Side-chain substitutions in a nanobody against an ArsR-type protein

The target was an HTH arsR-type domain-containing protein, from a helix-turn-helix family known for regulating transcription.

Target sequence: MSKSEAGLKLLPVIEQGCCAPLAAEPLSSEQSVDLAKAFKALGDPVRLRLLSLITSAQGESCVCDLTAAFDLTGPTISHHLKVLREAGLVGSERRGTWVYYWPRTETLSQLSGLLSAPGLVPGS

Starting nanobody (VHH) sequence: QLQLVESGGGLVQAGGSMRLSCAASRNSGYYEVGWHRQAPGKQRELVAKIFFSGTYYADSVKGRFTISRDNTKNTVYLQMNSLKVEDTAVYYCAAFNFHTDEEYWGQGTQVTVSS

Backbone model:
Amino acid sequence: MSKSEAGLKLLPVIEQGCCAPLAAEPLSSEQSVDLAKAFKALGDPVRLRLLSLITSAQGESCVCDLTAAFDLTGPTISHHLKVLREAGLVGSERRGTWVYYWPRTETLSQLSGLLSAPGLVPGS
Amino acid sequence: QLQLVESGGGLVQAGGSMRLSCAASRNSGYYEVGWHRQAPGKQRELVAKIFFSGTYYADSVKGRFTISRDNTKNTVYLQMNSLKVEDTAVYYCAAFNFHTDEEYWGQGTQVTVSS
């Protein structure tokens, strides 16, 4: 059970179009709290690099390939992946002896849209 | 419980070679196994790690140390060549399971490189 929408609160609003671009509308106090949790998960060089490896792999990434890219211990990498997963930025699944990760594109699209700047530079 | 026993340490002259062994009490093929070392007064540092076909080496040992695994013996080895006095440390092996987040450590083996 527990297909958790889980991780950060911004997930429940992805399909509802939670947040206009910052340039179009200021965040509410409640929105800023929830969105800050997502950005905190990305605000670490290891996690940002993990996410980039996962999103640039066409399909799913095995944890074995992810850990090989770092001079970090297994527990440290496992912690970072857990933070990304609980933030709703990646999904994961255990398959036999392997653990696989993939990007959650809905969450990434929402964050990308929030940071969109088309209203900051008028088209003409 | 997974028990790890390091062996193969001792005294060696600079320029020499030594092989450390990390024997696991049961199947460890799906664990990430790392060798760490701690010199007196220094923090423990990761030296090398192996997980399935992937390996990693610290810059200070790259080209001189080789990590390998024999799954039929549940043993991971660290071949150390061209040893330097600064390689003197207690060497520990550690095993980590990404599925369960369980981590196990050996008791350590002393490596002393004399000039």
């Amino acid at each position: 059970m527990s297909k958790s929408e889980a991780g950060l609160k911004l997930l429940p609003v992805i399909e509802q179009g939670c947040c206009a671009p910052l340039a179009a509308e200021p965040l509410s106090s409640e929105q800023s709290v929830d969105l800050a949790k997502a950005f905190k998960a990305l605000g670490d060089p290891v996690r940002l690099r993990l996410l980039s490896l996962i999103t640039s792999a066409q399909g799913e990434s095995c944890v074995c390939d992810l850990t090989a890219a770092f001079d970090l211990t297994g527990p440290t990498i496992s912690h970072h992946l857990k933070v990304l997963r609980e933030a709703g930025l990646v999904g994961s699944e255990r398959r036999g002896t392997w653990v696989y990760y993939w990007p959650r594109t809905e969450t990434l699209s929402q964050l990308s849209g929030l940071l969109s700047a088309p209203g900051l530079v008028p088209g003409s | 419980q997974l028990q790890l026993v390091e062996s193969g340490g001792g005294l060696v002259q600079a320029g020499g070679s030594m092989r450390l062994s990390c024997a696991a009490s049961r199947n460890s093929g799906y664990y990430e196994v790392g060798w760490h070392r701690q010199a007196p007064g220094k923090q423990r540092e990761l030296v090398a790690k192996i997980f399935f076909s992937g390996t990693y080496y610290a810059d200070s040992v790259k080209g001189r140390f080789t990590i390998s695994r024999d799954n039929t013996k549940n043993t991971v080895y660290l071949q150390m060549n061209s040893l330097k006095v600064e390689d003197t440390a207690v060497y520990y092996c550690a095993a980590f399971n990404f599925h369960t987040d369980e981590e196990y450590w050996g008791q350590g083996t002393q490596v002393t490189v004399s000039s």

The site on the target included two helical stretches, one running from Val63 to Ala69 and the other from Gly74 to Ser78, joined by a loop from Phe70 to Thr73. Beside them lay a region of strands and loop carrying Arg94, Thr97, Trp98 and Val99.

In the starting binder, Phe96 and Phe98 of CDR3 rested against the helices, and Glu32 of CDR1 hydrogen-bonded to target Thr67 and the backbone of Gly74. Binder Lys49 of CDR2 bonded to target Thr67 and the loop backbone, while framework Leu46 met target Leu72. All structures and changes in binding described here were computed, not measured.

1. Following Phe96Leu in the starting design, predicted binding to the target was greatly reduced. The binder's ring had covered target Gly74, Pro75 and Ser78, and the leucine candidate could not be placed reliably. Glycine leaves the helix backbone exposed, and a flat ring probably covers such a surface better than a smaller, branched side chain. Phe96 was kept.

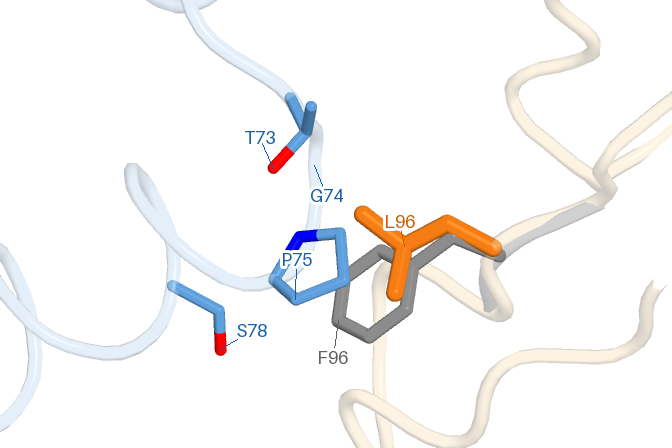
Phe96Leu laid onto the earlier pose, with the old side chain in gray, the new one in orange, and target Thr73, Gly74, Pro75 and Ser78 in blue. In every panel, a dashed line is a polar contact in that particular model; the text counts only contacts that most of the models share.

2. The change was Phe51Leu, and the binder's modelled hold on the target became tighter. In CDR2, phenylalanine had lain against target Val63, Cys64 and Thr67, whereas leucine kept Cys64 and reached Trp98. A smaller hydrophobic side chain may have fitted more easily between helix and strand. This candidate became the best design so far.

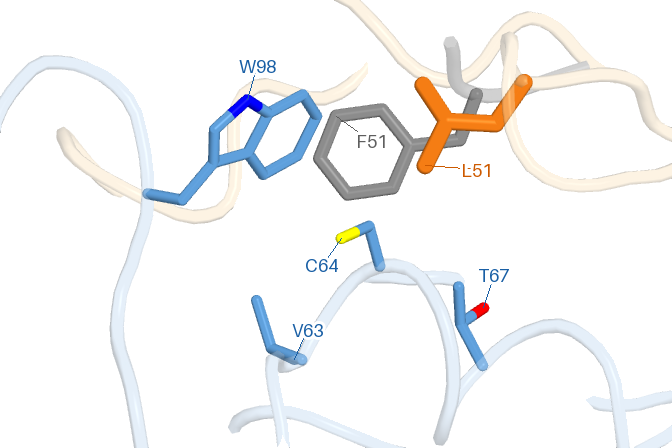
Phe51Leu with target Val63, Cys64, Thr67 and Trp98.

3. The predicted interaction of the Phe52Val + Ser53Leu candidate lost much of its strength against the best design so far. Binder Phe52 had contacted target Cys64 and Trp98, and binder Ser53 had hydrogen-bonded to the Cys64 backbone. No dependable binding arrangement emerged afterward. A leucine side chain cannot supply a hydrogen bond, but either substitution could have caused the loss. Both were dropped.

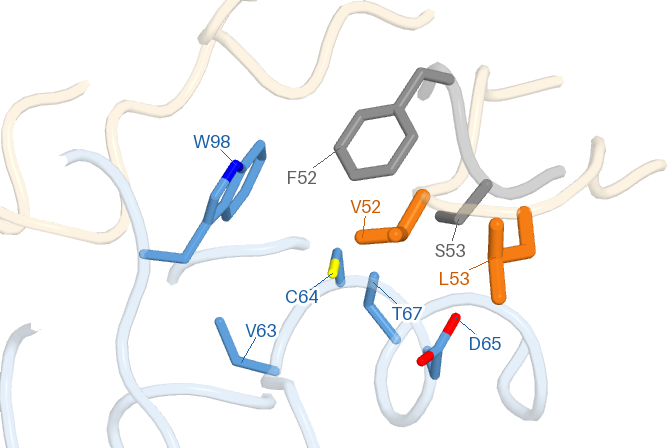
Phe52Val + Ser53Leu laid onto the earlier pose, with target Val63, Cys64, Asp65, Thr67 and Trp98.

4. When Tyr56Phe was introduced, computed binding held steady. Both rings at this CDR2 position leaned on target Phe70 and Asp71, suggesting that the tyrosine hydroxyl added little. The substitution was not carried forward.

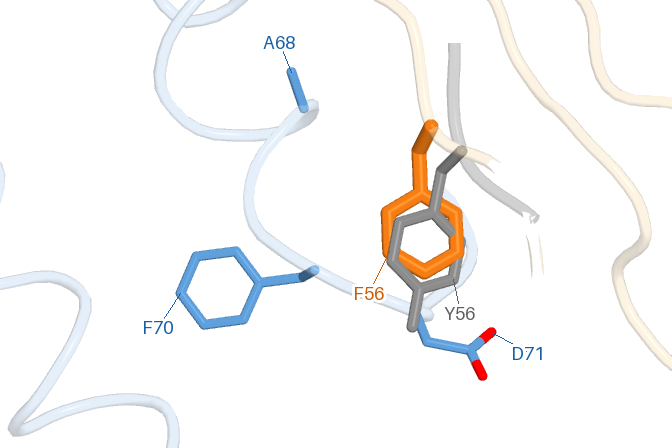
Tyr56Phe with target Ala68, Phe70 and Asp71.

5. For the His99Pro candidate, predicted affinity was lower than for the best design so far. Binder His99 had touched target Arg94 and Thr97, bonding to Arg94 through its own backbone and also to the backbone of target Gly96. Proline contacted target Arg94, Thr97, Trp98 and Val99 but made neither hydrogen bond. Broader contact apparently did not compensate, and His99 stayed.

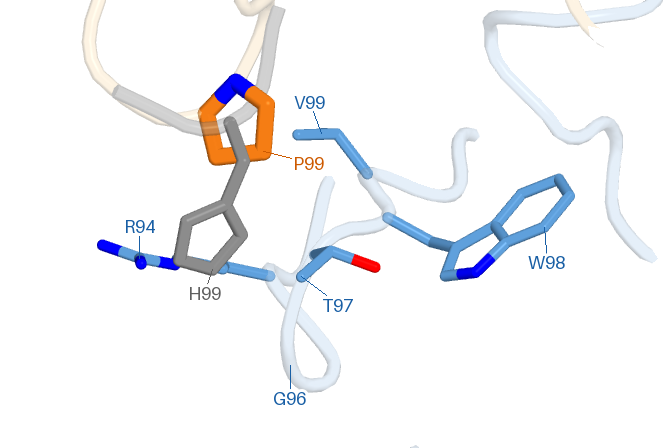
His99Pro with target Arg94, Gly96, Thr97, Trp98 and Val99.

6. Applied to the best design so far, Tyr56Lys + Asp101Asn favored binding in the prediction. Binder Lys56 kept the contacts with target Phe70 and Asp71 and added Ala69, while Asn101 preserved the hydrogen bond to target Ser78. Elsewhere, binder Leu46 reached target Thr73 and binder Phe98 reached target Trp98, although binder Glu103 eased off target Pro75 and binder Asp59 approached the like-charged target Asp71. A positive charge near Asp71 may have helped, but neither substitution was tested alone. Both were carried forward.

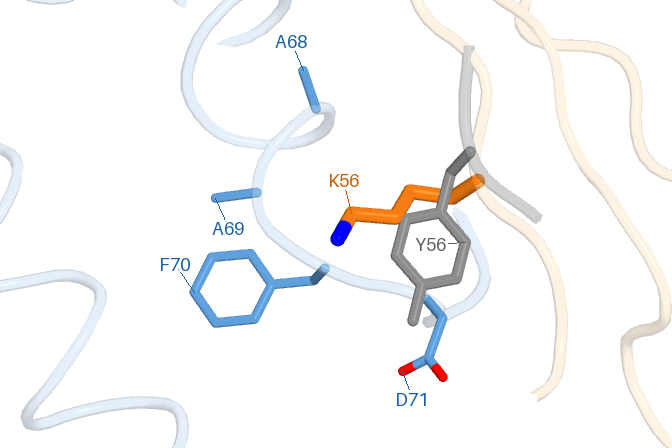
Tyr56Lys with target Ala68, Ala69, Phe70 and Asp71.

7. Following Phe52Ala + Lys56Phe, modelled binding was sharply reduced. Binder Ala52 lost target Cys64 and only grazed Trp98, and binder Phe56 kept target Asp71 but lost Ala69 and Phe70. Binder Leu46 and Phe98 also parted from target Leu72 and Trp98, respectively, though binder Ser53 gained a bond to the target's Cys64 backbone. A looser grip on the target loop may have mattered, but the two substitutions could not be judged separately. Neither was kept.

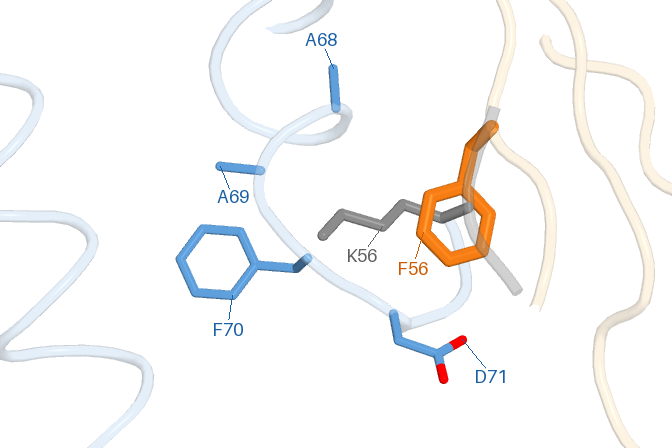
Lys56Phe with target Ala68, Ala69, Phe70 and Asp71.

8. The change was Asn101Ser + Glu103Tyr, and the predicted hold on the target became far looser. Binder Asn101 had bonded to target Ser78, while binder Glu103 had scarcely met target Pro75. Serine may have been too short or tyrosine too bulky, but without a trustworthy model of the complex the cause remained open. The pair was discarded.

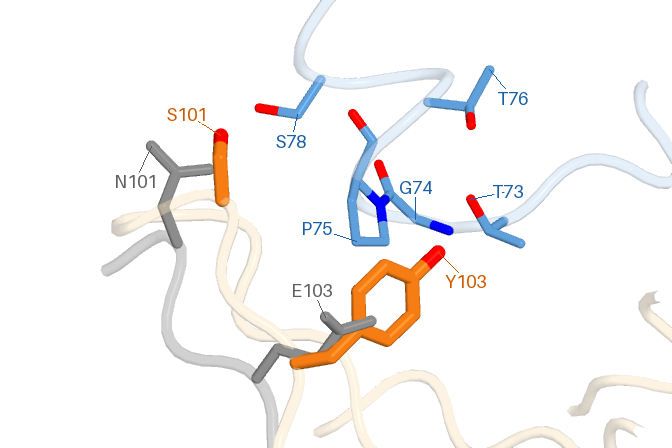
Asn101Ser + Glu103Tyr laid onto the earlier pose, with target Thr73, Gly74, Pro75, Thr76 and Ser78.

9. The computed interaction of the His99Asp candidate lost strength against the best design so far. Aspartate formed a salt bridge with target Arg94 and still touched Thr97, but histidine's bond to the target's Gly96 backbone disappeared, as did the contact of binder Phe98 with target Trp98. Proline had also lost the Gly96 bond, so it may have mattered at this stage. His99 was retained.

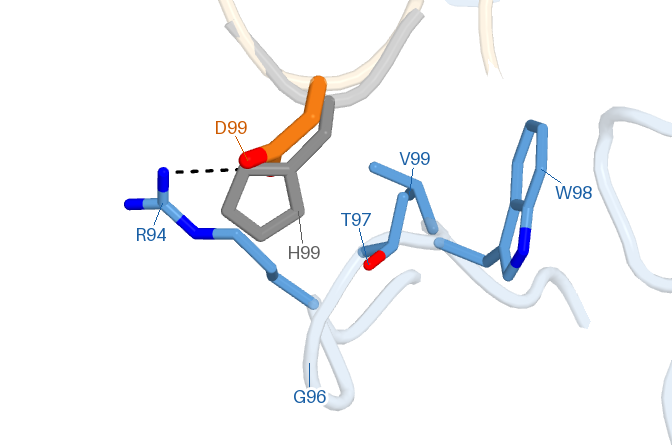
His99Asp with target Arg94, Gly96, Thr97, Trp98 and Val99.

10. When Phe52Gly was introduced, the prediction was tighter binding. Glycine gave up the ring's contact with target Cys64 and nearly all contact with Trp98, but neighboring binder Leu51 gained target Val63 and Thr67. Binder Asp59 moved away from target Asp71, while binder Leu46 and Phe98 lost target Thr73 and Trp98, respectively. Glycine permits backbone shapes that alanine and valine disfavor, which may have let CDR2 settle against the helix. This became the best design so far.

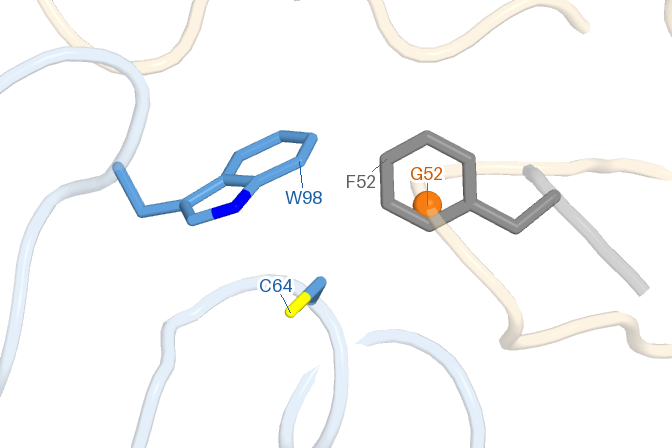
Phe52Gly with target Cys64 and Trp98.

11. For the Tyr30Glu candidate, expected affinity was higher than for the best design so far. The CDR1 tyrosine had only brushed target Thr97 and Trp98, whereas glutamate formed a salt bridge with target Arg94. Unlike aspartate at binder position 99, it paired with the arginine without sacrificing a hydrogen bond, which plausibly explains the difference. Glu30 was carried forward.

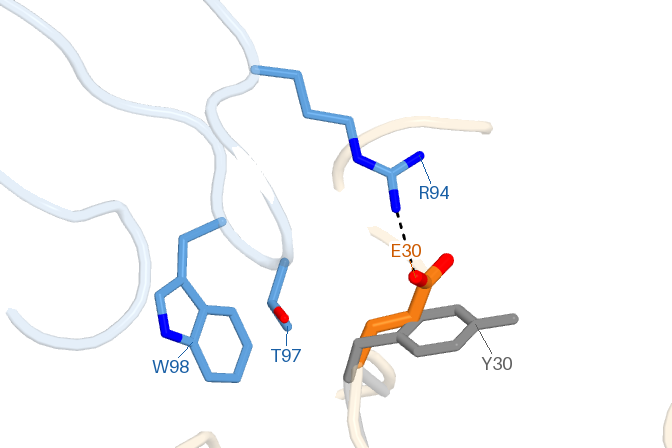
Tyr30Glu with target Arg94, Thr97 and Trp98.

12. Applied to the best design so far, Glu32Val + Phe96Tyr strongly disfavored predicted binding. Binder Glu32 had bonded to target Thr67 and the Gly74 backbone, and binder Phe96 had covered target Gly74, Pro75 and Ser78. The candidate found no convincing orientation on the target. Valine cannot make those side-chain bonds, and tyrosine's hydroxyl may have crowded the helix, so either could have been responsible. Both were rejected.

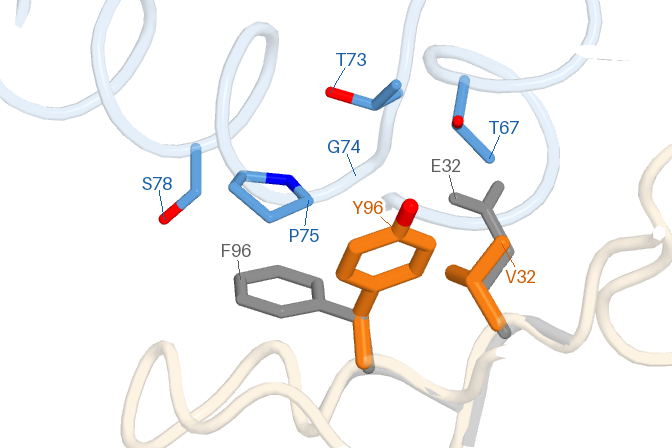
Glu32Val + Phe96Tyr laid onto the earlier pose, with target Thr67, Thr73, Gly74, Pro75 and Ser78.

13. Following Asn101His, computed binding was essentially unaltered. Histidine hydrogen-bonded to target Ser78, as asparagine and aspartate had before it, suggesting that several polar side chains could fill this role. Asn101 remained.

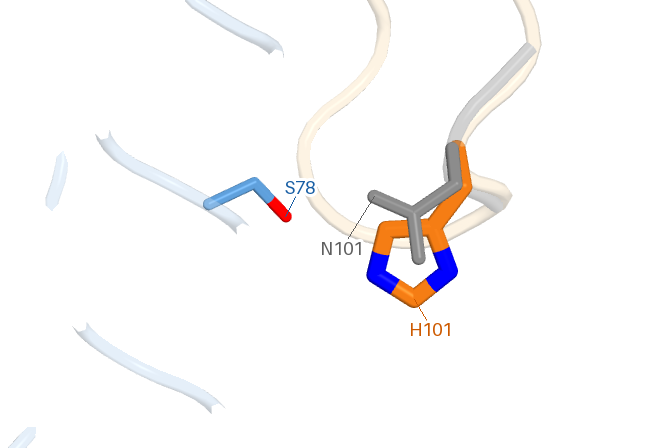
Asn101His with target Ser78.

14. The change was Thr55Arg, and the modelled hold was neither clearly tighter nor looser. Both side chains at this CDR2 position hardly reached target Ala68, so the added length and charge apparently found no partner. Thr55 stayed.

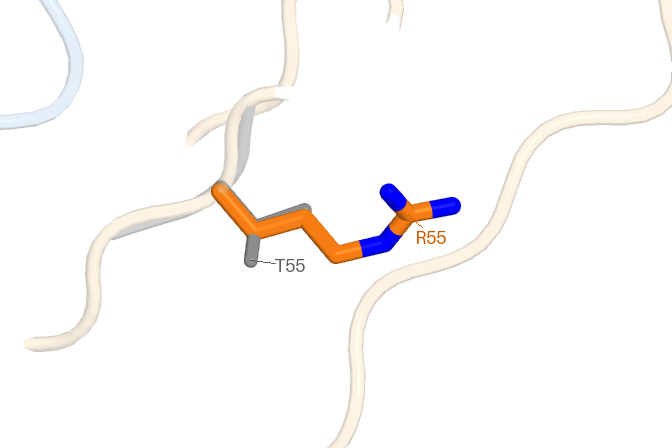
Thr55Arg, with no target residue close enough to be drawn.

15. The predicted interaction of the Gly29Ala candidate kept roughly the strength of the best design so far. This CDR1 position made only marginal contact with target Trp98 before and after, probably leaving the extra methyl group little to do. It was not adopted.

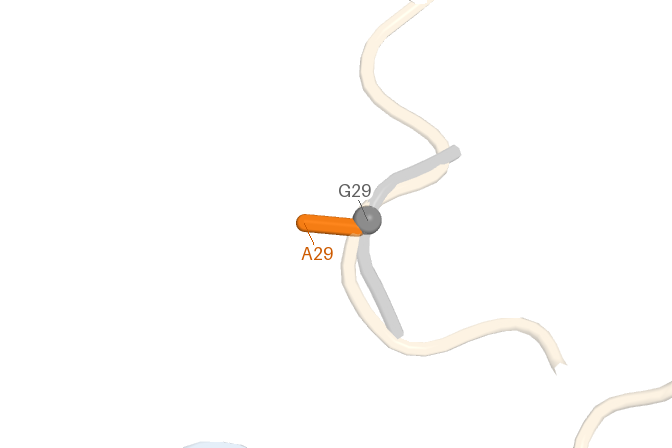
Gly29Ala, with no target residue near enough to be shown.

16. When Phe96Gln was introduced, the prediction was far looser binding. The ring that had covered target Gly74, Pro75 and Ser78 gave way to a flexible polar side chain, and the binder's placement became uncertain. Because hydrophobic leucine had also fared badly, the ring's shape probably mattered along with its nonpolar character. Phe96 was kept.

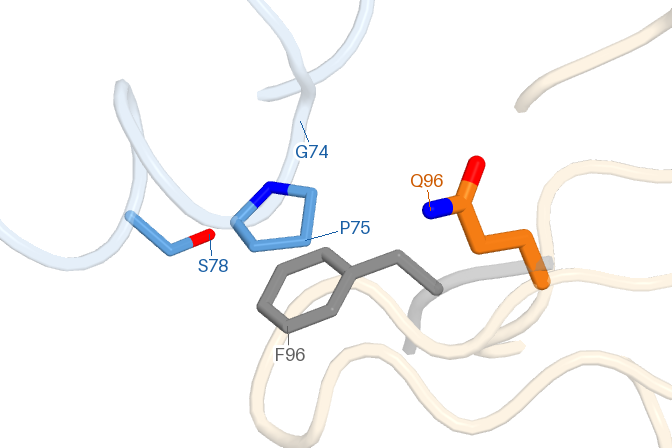
Phe96Gln with target Gly74, Pro75 and Ser78.

17. For the Glu30Asp candidate, computed affinity was similar to that of the best design so far. The shorter acid preserved the salt bridge with target Arg94, suggesting that charge counted for more than length. Glu30 remained.

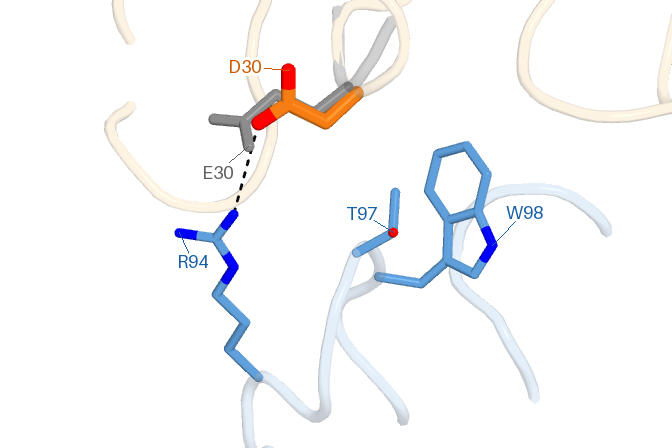
Glu30Asp with target Arg94, Thr97 and Trp98.

The best design overall was candidate 11, which carried Tyr30Glu + Phe51Leu + Phe52Gly + Tyr56Lys + Asp101Asn and was predicted to bind far better than the start.

Final sequence: QLQLVESGGGLVQAGGSMRLSCAASRNSGEYEVGWHRQAPGKQRELVAKILGSGTKYADSVKGRFTISRDNTKNTVYLQMNSLKVEDTAVYYCAAFNFHTNEEYWGQGTQVTVSS

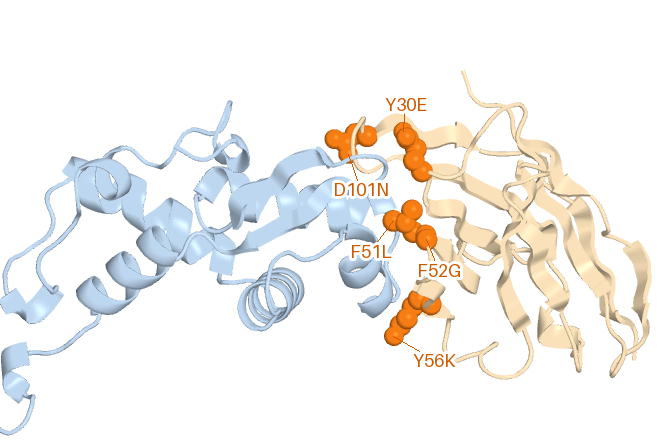
The whole final complex, with the target in pale blue, the binder in pale orange, and side chains that differ from the start as orange spheres.

Against this target, the predictions favored a binder that laid aromatic rings on the helices and surrounded them with hydrogen bonds. Phenylalanine at binder position 96 had the clearest support. Binder Phe98 on the helices, Lys49 and Leu46 at the connecting loop, and Glu32 at target Thr67 and Gly74 also carried the modelled interface, although none was substituted alone.

In the binder's CDR2, the predictions favored a moderately sized hydrophobic leucine at 51 beside a flexible glycine at 52. Lysine at 56, facing the target loop, was favored together with asparagine at 101, where histidine served about as well as a partner for target Ser78. Target Arg94 was best met by an acid at binder position 30, with histidine left at 99. The substitutions at binder positions 29 and 55 made little difference.

The predictions argued against replacing binder Phe96 or trading His99 for proline or aspartate. They also disfavored Phe52Val + Ser53Leu, Phe52Ala + Lys56Phe, Asn101Ser + Glu103Tyr and Glu32Val + Phe96Tyr, each judged only as a pair.